# Antibody variants against the rice protein Os08g0218700

Target, the uncharacterized protein Os08g0218700/LOC_Os08g12160 from Oryza sativa subsp. japonica: AKEEKPVVVLPPAAAPGEAPSADAAAFVRSCCDTALQADRDGSSFCYYHLLPYAAFFEGNQVKVAEVAATILSTNLWVYVDQLRKVQGGAGKGDPNLNACVDDFSVAAGENITREALQSLGRLAAAGNGKRSKEDLENAQKWIKGVEKPYNGGIGKASGCEIGYLFTYSDDLPAQKTLGYTFDTASSLINHIKL

Starting antibody Fv, numbered sequentially along each chain: VH: EVQLVQSGAEVKKPGASVKVSCKASGYTFTDYYIHWVRQAPGQGLEWIGWIVPNSGVTYYNEKFQGRATLTADTSTSTAYLELSSLRSEDTAVYYCARHSHIFHYYFDYWGQGTLVTVSS VL: DIVMTQSPDSLAVSLGERATINCKSSKSVLWSEFNKNYLAWYQQKPGQPPKLLIYWASTRESGVPDRFSGSGSGTDFTLTISSLQAEDVAVYYCQQYYKYPTFGQGTKVEIK

Predicted structure:
């Protein structure tokens, strides 16, 4: 099979200052509140991240999950780039940072990311009751892979403790959003009905 | 409902050690760090550090390096603060606290506090 | 470390009147991408642990009365109690979480 880095393409976002229709905005709010129920901060960031794409969703909750997953994929690739820059600079020689670069590079892996996004695209295109269990499982497998470094190697084989990366916060602007983009994508994917 | 329940007050002499417990309930213990914060009488709040419950990985405020030890027991959902070589200025109420996101350390749930008194 | 400085150290306010507490950080705590500030406010009543009131500088925690409001950006922040009630007698703390947390020294609010 031919190996290519996936082209991650978000639908057109609303221009700055343009408001989506009230119905489109309400749909995004409803999806975020449902998926992130008691997480007040998480639901607010879900709405903020997804609102620019509200016109794309057309009442389809799987399209919301698809866009959330695409945002997460982009955030992961940006974060790995930032981690590598710190590794060559301020974090040179830090064994925890080295482990984190390795673990997040695996989480941002081209093949599993492409498979997850393609599976979400097929889920979004299918109608209710016609969605593939295999496609949902592929997307959920991807989320579990991203969970590994995000949870700081919590009791796992990973050497990366993500909490120690807090010392590089000024050089890692993508990490400020990473937890929220992960929680948004994970919750929305896990709320998909077949 | 989320609860953090701490062990009772302690009276110690200078040079001794103290171990304070914090039992968590109402959530998945291994999904969150446990932070420790202390408050000397009539004083403000001072952050001590955090522990990742399932891996045991810790981070300490520099002021407490070498004297504070944070541990956790996932089978009992309990975190511990041990402070050694106690001095009179260590007299304080010690709190455990939780946050919901690893990079945003504001604290929505707190233990009731444990008074540790260090006197000769 | 980011030093948080509150003013005043204490204030006395008549019931139903406005109380204003200021907090300054030694360094900006602004998250410019989202126009959000890494700033929380806590209320601590005698014999109790701190209780979260406000996060992101201006967002009220669930169950907090709307007479509590937070404002400010960058390095300068304000907690306002628009109509002081008897149950609002407490010490109030600001806290930054841009980096590892540090707290202001506290402001004691009393009934005049």
């Amino acid at each position: 099979a031919k190996e290519e880095k996936p082209v991650v393409v978000l639908p057109p976002a609303a221009a700055p200052g343009e408001a989506p229709s009230a119905d489109a905005a309400a749909f995004v709010r409803s999806c975020c509140d449902t998926a992130l129920q008691a997480d007040r901060d998480g639901s607010s960031f879900c709405y903020y991240h997804l609102l620019p794409y509200a016109a794309f969703f057309e009442g389809n909750q799987v399209k919301v999950a698809e866009v959330a997953a695409t945002i997460l994929s982009t955030n992961l690739w940006v974060y790995v780039d930032q981690l590598r820059k710190v590794q060559g600079g301020a974090g040179k020689g830090d064994p925890n940072l080295n482990a984190c670069v390795d673990d997040f590079s695996v989480a941002a892996g081209e093949n599993i990311t492409r498979e997850a996004l393609q599976s979400l695209g097929r889920l979004a295109a299918a109608g209710n009751g016609k969605r593939s269990k295999e496609d949902l499982e592929n997307a959920q497998k991807w989320i579990k892979g991203v969970e590994k470094p995000y949870n700081g190697g919590i009791g796992k084989a990973s050497g990366c403790e993500i909490g120690y990366l807090f010392t590089y916060s000024d050089d890692l602007p993508a990490q400020k959003t990473l937890g929220y983009t992960f929680d948004t994508a994970s919750s929305l994917i896990n709320h998909i009905k077949l | 409902e989320v609860q953090l329940v701490q062990s009772g007050a302690e009276v110690k002499k200078p040079g001794a050690s103290v171990k304070v417990s914090c039992k968590a309930s109402g959530y998945t213990f291994t999904d969150y760090y446990i932070h420790w914060v202390r408050q000397a009488p009539g004083q403000g709040l001072e952050w001590i550090g955090w522990i990742v419950p399932n891996s045991g990985v810790t981070y300490y405020n520099e002021k407490f390096q070498g004297r504070a030890t944070l541990t956790a027991d996932t089978s009992t959902s309990t975190a511990y603060l041990e402070l050694s070589s106690l001095r009179s200025e260590d007299t304080a109420v010690y709190y455990c606290a939780r946050h919901s996101h690893i990079f945003h350390y504001y604290f929505d749930y707190w233990g009731q506090g444990t008074l540790v008194t260090v006197s000769s | 470390d980011i030093v948080m400085t509150q003013s005043p150290d204490s204030l006395a306010v008549s019931l139903g009147e406005r109380a204003t507490i200021n907090c300054k950080s030694s360094k900006s705590v602004l998250w410019s991408e989202f126009n959000k500030n890494y700033l929380a406010w806590y209320q601590q009543k005698p014999g109790q642990p701190p209780k979260l009131l406000i996060y992101w500088a201006s967002t009220r925690e669930s169950g907090v009365p709307d007479r509590f409001s937070g404002s400010g950006s960058g390095t300068d922040f304000t907690l306002t109690i628009s109509s002081l009630q008897a149950e609002d007698v407490a010490v109030y703390y600001c806290q930054q979480y841009y980096k590892y947390p540090t707290f202001g020294q506290g402001t004691k609010v009393e009934i005049k």

All structures and binding outcomes here are computational estimates, and none has been measured.

## Light-chain K99W

The first variant replaced Lys99 in CDR-L3 with tryptophan. The starting design could not be placed reliably on the target, so the lysine's contacts were unknown.

The variant was predicted to bind more weakly. Its placement was also uncertain, leaving no structural explanation, and the start remained the working design.

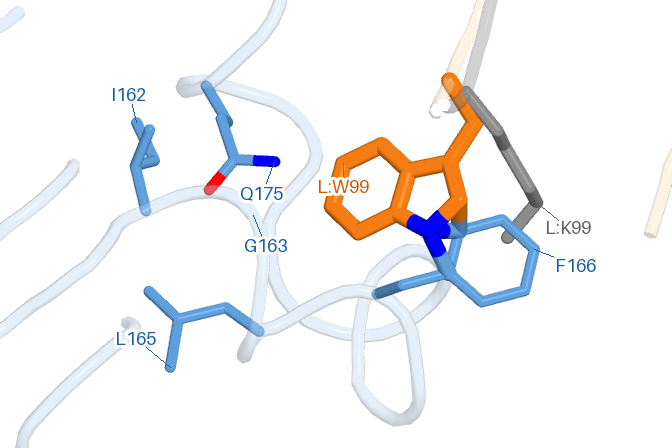
Light-chain K99W near target Ile162, Phe166 and Gln175, with the old binder overlaid on the new pose, the old side chain gray, the new one orange and target residues blue. In every panel, a dashed line is a polar contact in that particular model; the discussion ignores those that don't recur across predictions.

## Heavy-chain V57D

Val57 in CDR-H2, likewise without assignable contacts, became a negatively charged aspartate. Predicted affinity was about the same. The model still offered no dependable binding position, and valine stayed.

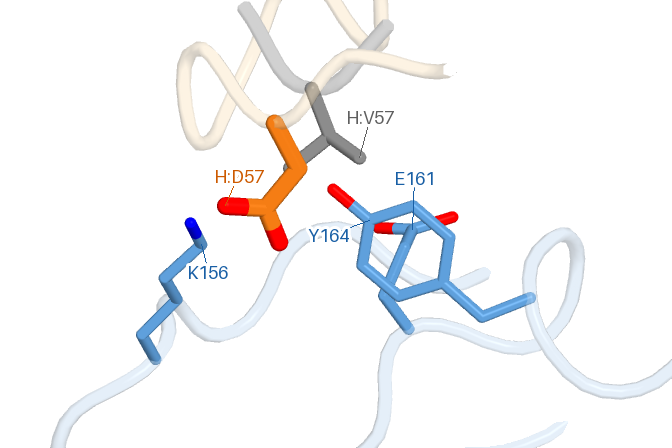
Heavy-chain V57D with target Lys156, Glu161 and Tyr164.

## Heavy-chain V57N

The same valine next became asparagine, aspartate's neutral counterpart. This variant was predicted to bind far more tightly and became the working design.

The complex now had a defined arrangement, with Asn57 hydrogen-bonding to target Glu161 and resting against it and target Tyr164. The difference probably lay in the amide, which can donate a hydrogen bond to a carboxylate. Valine's side chain cannot, and aspartate would bring a like charge.

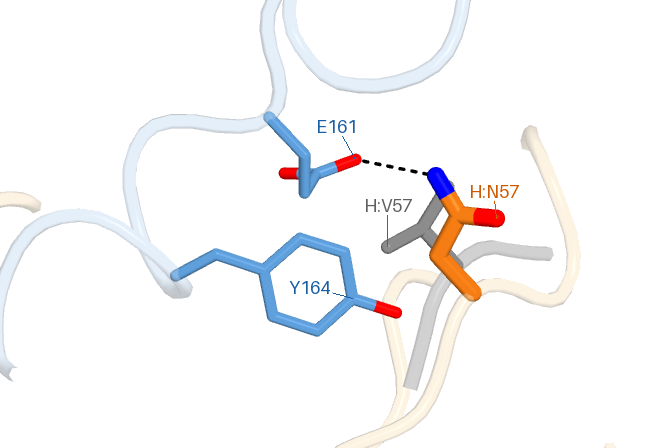
Heavy-chain V57N with target Glu161 and Tyr164.

## Heavy-chain Y106E

Tyr106 in CDR-H3, which hydrogen-bonded to target Asp41, was changed to glutamate. Little change in affinity was expected, and tyrosine was retained.

Glu106 formed a salt bridge with target Arg40, while heavy-chain Ile102 lost contact with target Tyr150. Such gains and losses may have cancelled out.

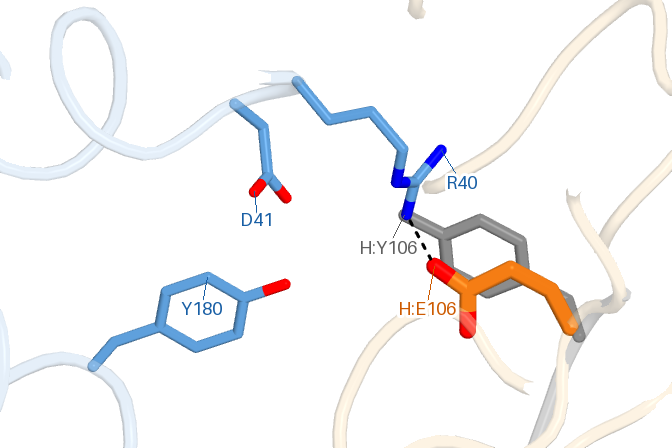
Heavy-chain Y106E with target Arg40, Asp41 and Tyr180.

## Light-chain W31T

Trp31 in CDR-L1 lay against target Phe45, Lys176 and Thr177. Replacing it with threonine was expected to enhance affinity, and the mutation was kept.

Thr31 only grazed target Pro173, but hydrogen bonds appeared between light-chain Tyr38 and the backbone of target Lys176, and between light-chain Trp56 and target Tyr180. Removing the bulky ring may have let its neighbors settle into better positions.

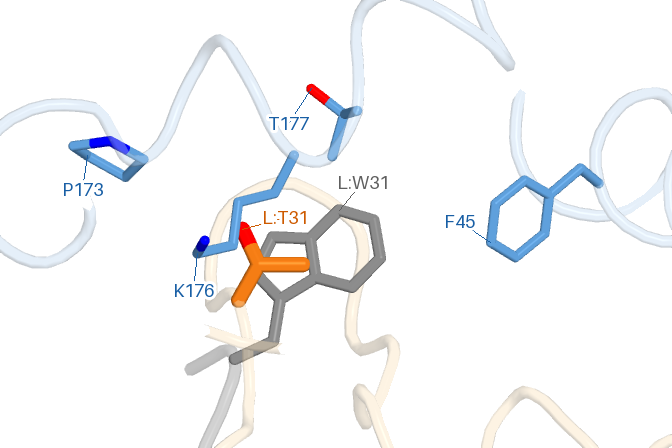
Light-chain W31T with target Phe45, Pro173, Lys176 and Thr177.

## Heavy-chain W50K

Lysine replaced Trp50 in CDR-H2, whose ring covered target Gly163 and Tyr164. The variant was predicted to bind far more weakly and was dropped.

The antibody could no longer be positioned with confidence. A flexible, charged side chain was probably a poor substitute for a broad ring against this helical surface.

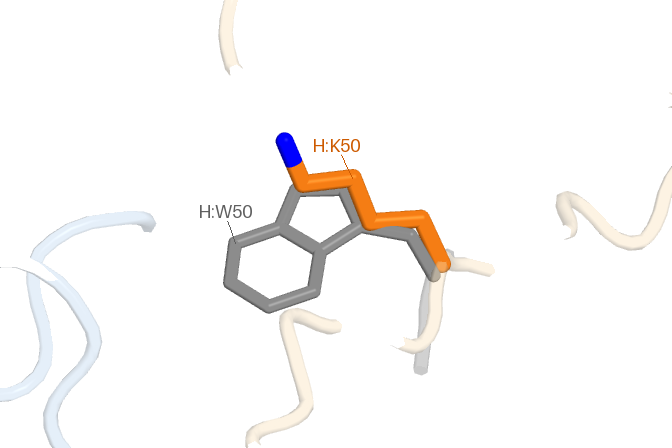
Heavy-chain W50K, with the old binder overlaid on the new pose and no target residue near enough to draw.

## Light-chain F34T and T59N

This variant changed Phe34 in CDR-L1, which touched target His49 and Thr177, to threonine, and Thr59 in CDR-L2, which had no consistent partner, to asparagine. Predicted binding hardly moved, so neither mutation was kept.

Thr34 contacted target Thr177 and Tyr180, and Asn59 hydrogen-bonded to target Asp41. The mutations may each have been neutral, or they may have offset one another.

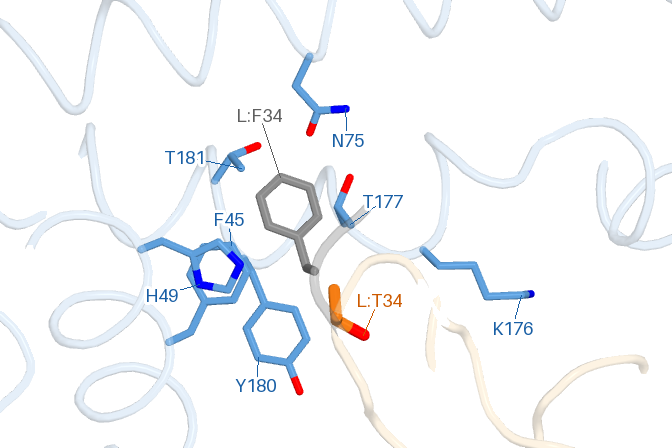
Light-chain F34T with target His49, Thr177 and Tyr180.

## Heavy-chain N54L and I102L

Leucine replaced both Asn54 in CDR-H2, which touched target Gly155, and Ile102 in CDR-H3, which sat against target Tyr150 and Ile162. The pair was expected to reduce affinity and was set aside.

Both leucines preserved those contacts. Leu54 also reached target Ile154 and Lys156, and Leu102 reached target Asn151. However, heavy-chain Phe103 lost its packing with target Leu178 and Gly179. That disturbance may have outweighed the gains, though neither mutation could be blamed alone.

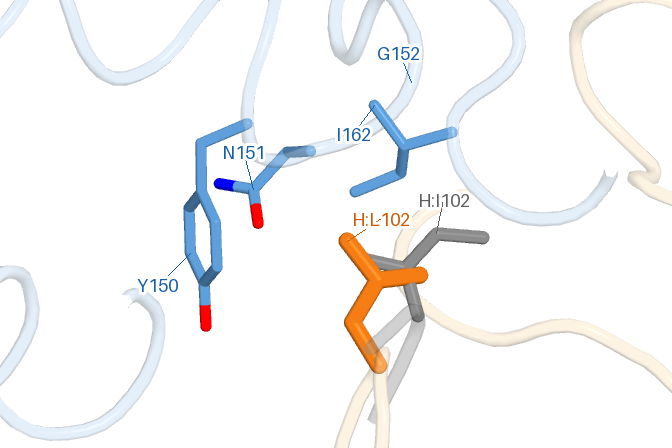
Heavy-chain I102L with target Tyr150, Asn151 and Ile162.

## Heavy-chain V52H and light-chain F34W

Heavy-chain Val52 in CDR-H2, which touched target Glu161, became histidine. Alongside it, light-chain Phe34, next to target His49 and Thr177, became tryptophan. The variant was predicted to bind slightly more tightly, and both mutations entered the working design.

His52 hydrogen-bonded to target Glu161 and touched target Asn151. Trp34 nestled among the target's Phe45, Tyr48, His49 and Tyr180. Another polar partner for the glutamate and a larger ring in an aromatic patch were both plausible benefits, but their effects were not separated.

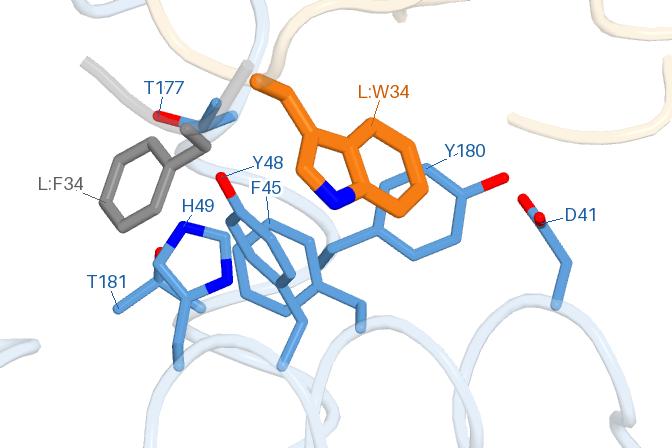
Light-chain F34W with target Phe45, Tyr48, His49 and Tyr180.

## Heavy-chain Y105W

Tyr105 in CDR-H3 leaned on target Phe166. With tryptophan in its place, the antibody was predicted to bind more tightly, and the mutation was carried forward.

Trp105 kept that contact and extended to target Gly163. Glycine leaves the backbone exposed, which probably gave the wider ring a surface to cover.

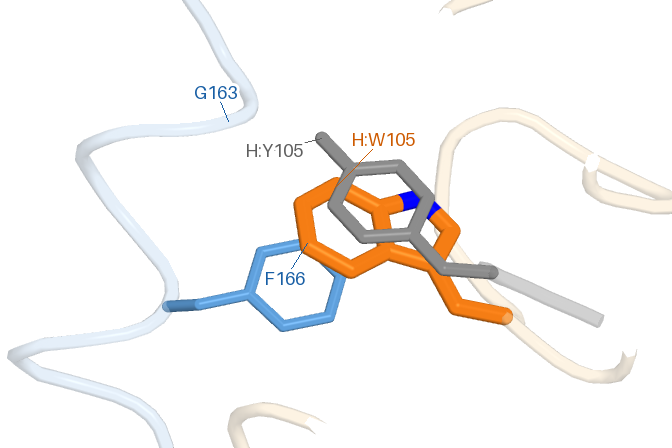
Heavy-chain Y105W with target Gly163 and Phe166.

## Light-chain T31E

Thr31, by now touching target Lys176, was changed to glutamate. Affinity was expected to stay about level, and threonine remained.

Glu31 lay against the same lysine without forming a salt bridge. Simply placing an opposite charge nearby seemed to add little.

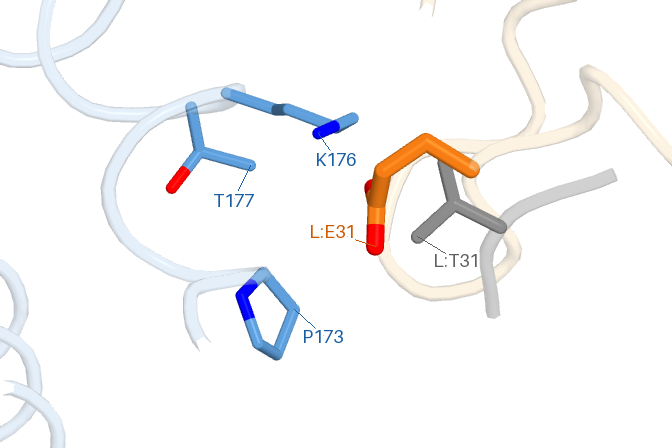
Light-chain T31E with target Pro173, Lys176 and Thr177.

## Heavy-chain H104Y

His104 in CDR-H3 contacted target Lys176 and Tyr180 and hydrogen-bonded to the lysine's backbone. Substituting tyrosine was expected to enhance affinity slightly, and this variant became the working design.

Tyr104 retained those interactions, added packing with target Gly179, and hydrogen-bonded to the backbone of target Gly179 and Tyr180. It apparently fitted this helix better, although a lost hydrogen bond between light-chain Tyr98 and target Asp170 may have limited the gain.

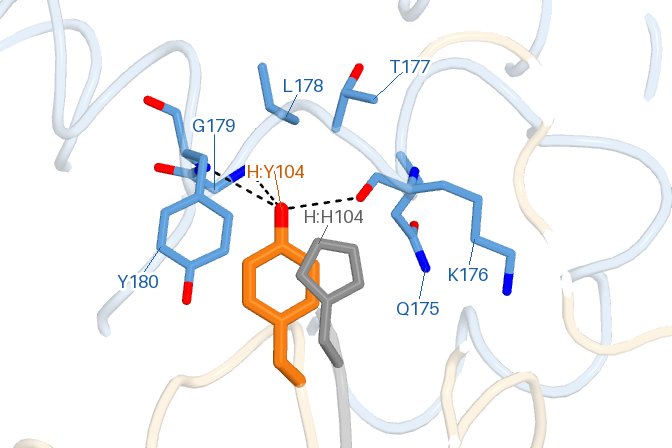
Heavy-chain H104Y with target Lys176, Gly179 and Tyr180.

## Heavy-chain N54Y

Asn54, now hydrogen-bonded to the backbone of target Asn151, became tyrosine. The prediction leaned toward weaker binding, with some doubt, and asparagine stayed.

Tyr54 bonded to the backbone of target Lys156 instead. Polar contacts appeared elsewhere, but heavy-chain His101, Ile102 and Phe103 each lost some packing. As in the variant containing Leu54, a more hydrophobic residue here may have unsettled CDR-H3.

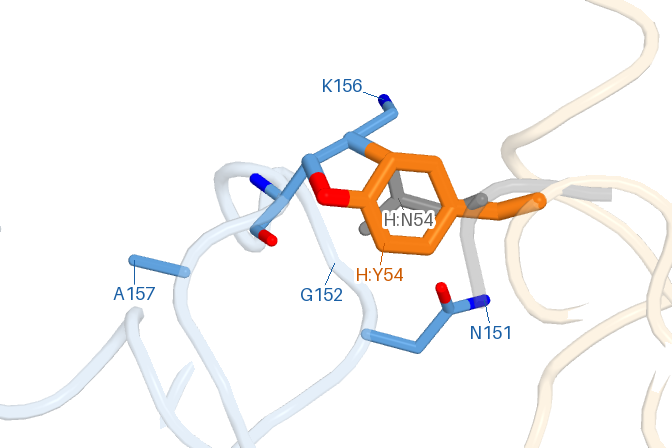
Heavy-chain N54Y with target Asn151, Gly152 and Lys156.

## Heavy-chain W50T

Trp50, at this point spanning target Glu161, Gly163 and Tyr164, was replaced with threonine. This was expected to reduce affinity sharply, so tryptophan was retained.

Thr50 made no lasting contact with the target, and heavy-chain Tyr33 and Asn57 lost packing with target Glu161 and Tyr164, respectively. Since both lysine and threonine fared badly, the missing ring was the likely common cause.

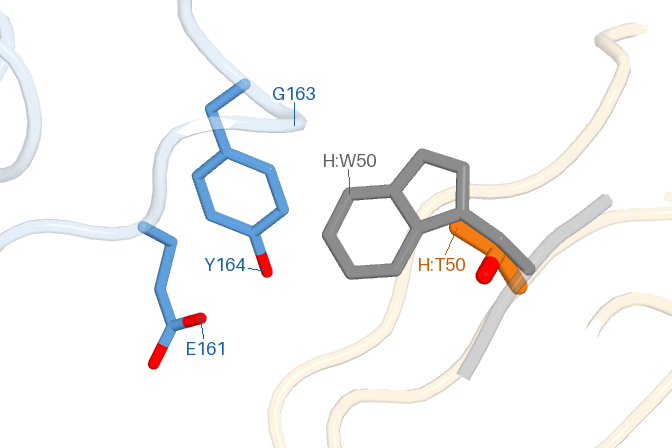
Heavy-chain W50T with target Glu161, Gly163 and Tyr164.

## Heavy-chain Y59Q

Tyr59 in CDR-H2, which rested on target Tyr164, became glutamine. The variant was predicted to bind about as tightly as the working design and was not adopted.

Gln59 touched the same target residue, suggesting that this contact did not require an aromatic ring.

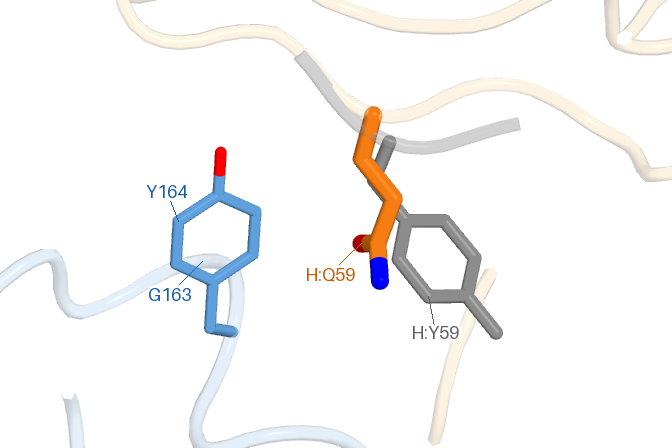
Heavy-chain Y59Q with target Gly163 and Tyr164.

## The final design

The best design carried heavy-chain V52H, V57N, H104Y and Y105W with light-chain W31T and F34W. It was predicted to bind far more tightly than the start, through a confidently modelled interface.

Final sequence: VH: EVQLVQSGAEVKKPGASVKVSCKASGYTFTDYYIHWVRQAPGQGLEWIGWIHPNSGNTYYNEKFQGRATLTADTSTSTAYLELSSLRSEDTAVYYCARHSHIFYWYFDYWGQGTLVTVSS VL: DIVMTQSPDSLAVSLGERATINCKSSKSVLTSEWNKNYLAWYQQKPGQPPKLLIYWASTRESGVPDRFSGSGSGTDFTLTISSLQAEDVAVYYCQQYYKYPTFGQGTKVEIK

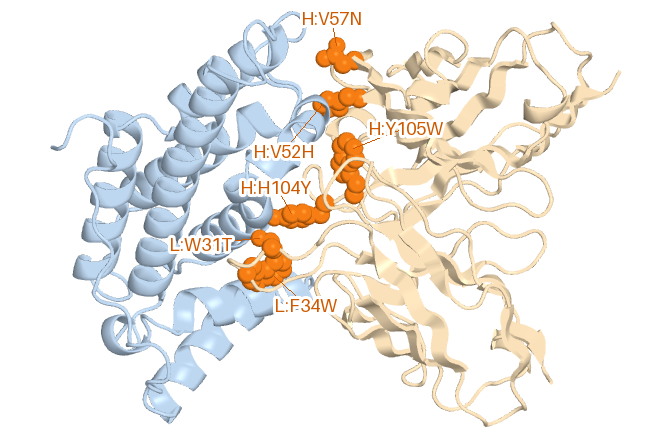
The whole final complex, with the target pale blue, the binder pale orange and side chains that differ from the start as orange spheres.

## What this target wants from a binder

The predictions favored hydrogen-bond donors around target Glu161. Heavy-chain Asn57 was the clearest case, joined in the final model by heavy-chain Tyr33, His52 and Ser55. Over target Gly163, Tyr164 and Phe166, they favored broad rings, supplied by heavy-chain Trp50 and Trp105.

Along the target helix from Gln175 to Tyr180, heavy-chain Phe103 provided hydrophobic packing, and tyrosine was slightly preferred to histidine at heavy-chain position 104. On the light chain, position 31 did better with something smaller than tryptophan, while Trp34 occupied the target's aromatic patch, though its benefit was never isolated. Light-chain Lys99 formed a salt bridge with target Asp170.

The predictions argued most strongly against losing heavy-chain Trp50. They also disfavored tryptophan at light-chain position 99 and, more tentatively, hydrophobic replacements for heavy-chain Asn54. Added negative charges brought no clear gain where they were tried, and a new contact was best judged alongside whatever was lost elsewhere.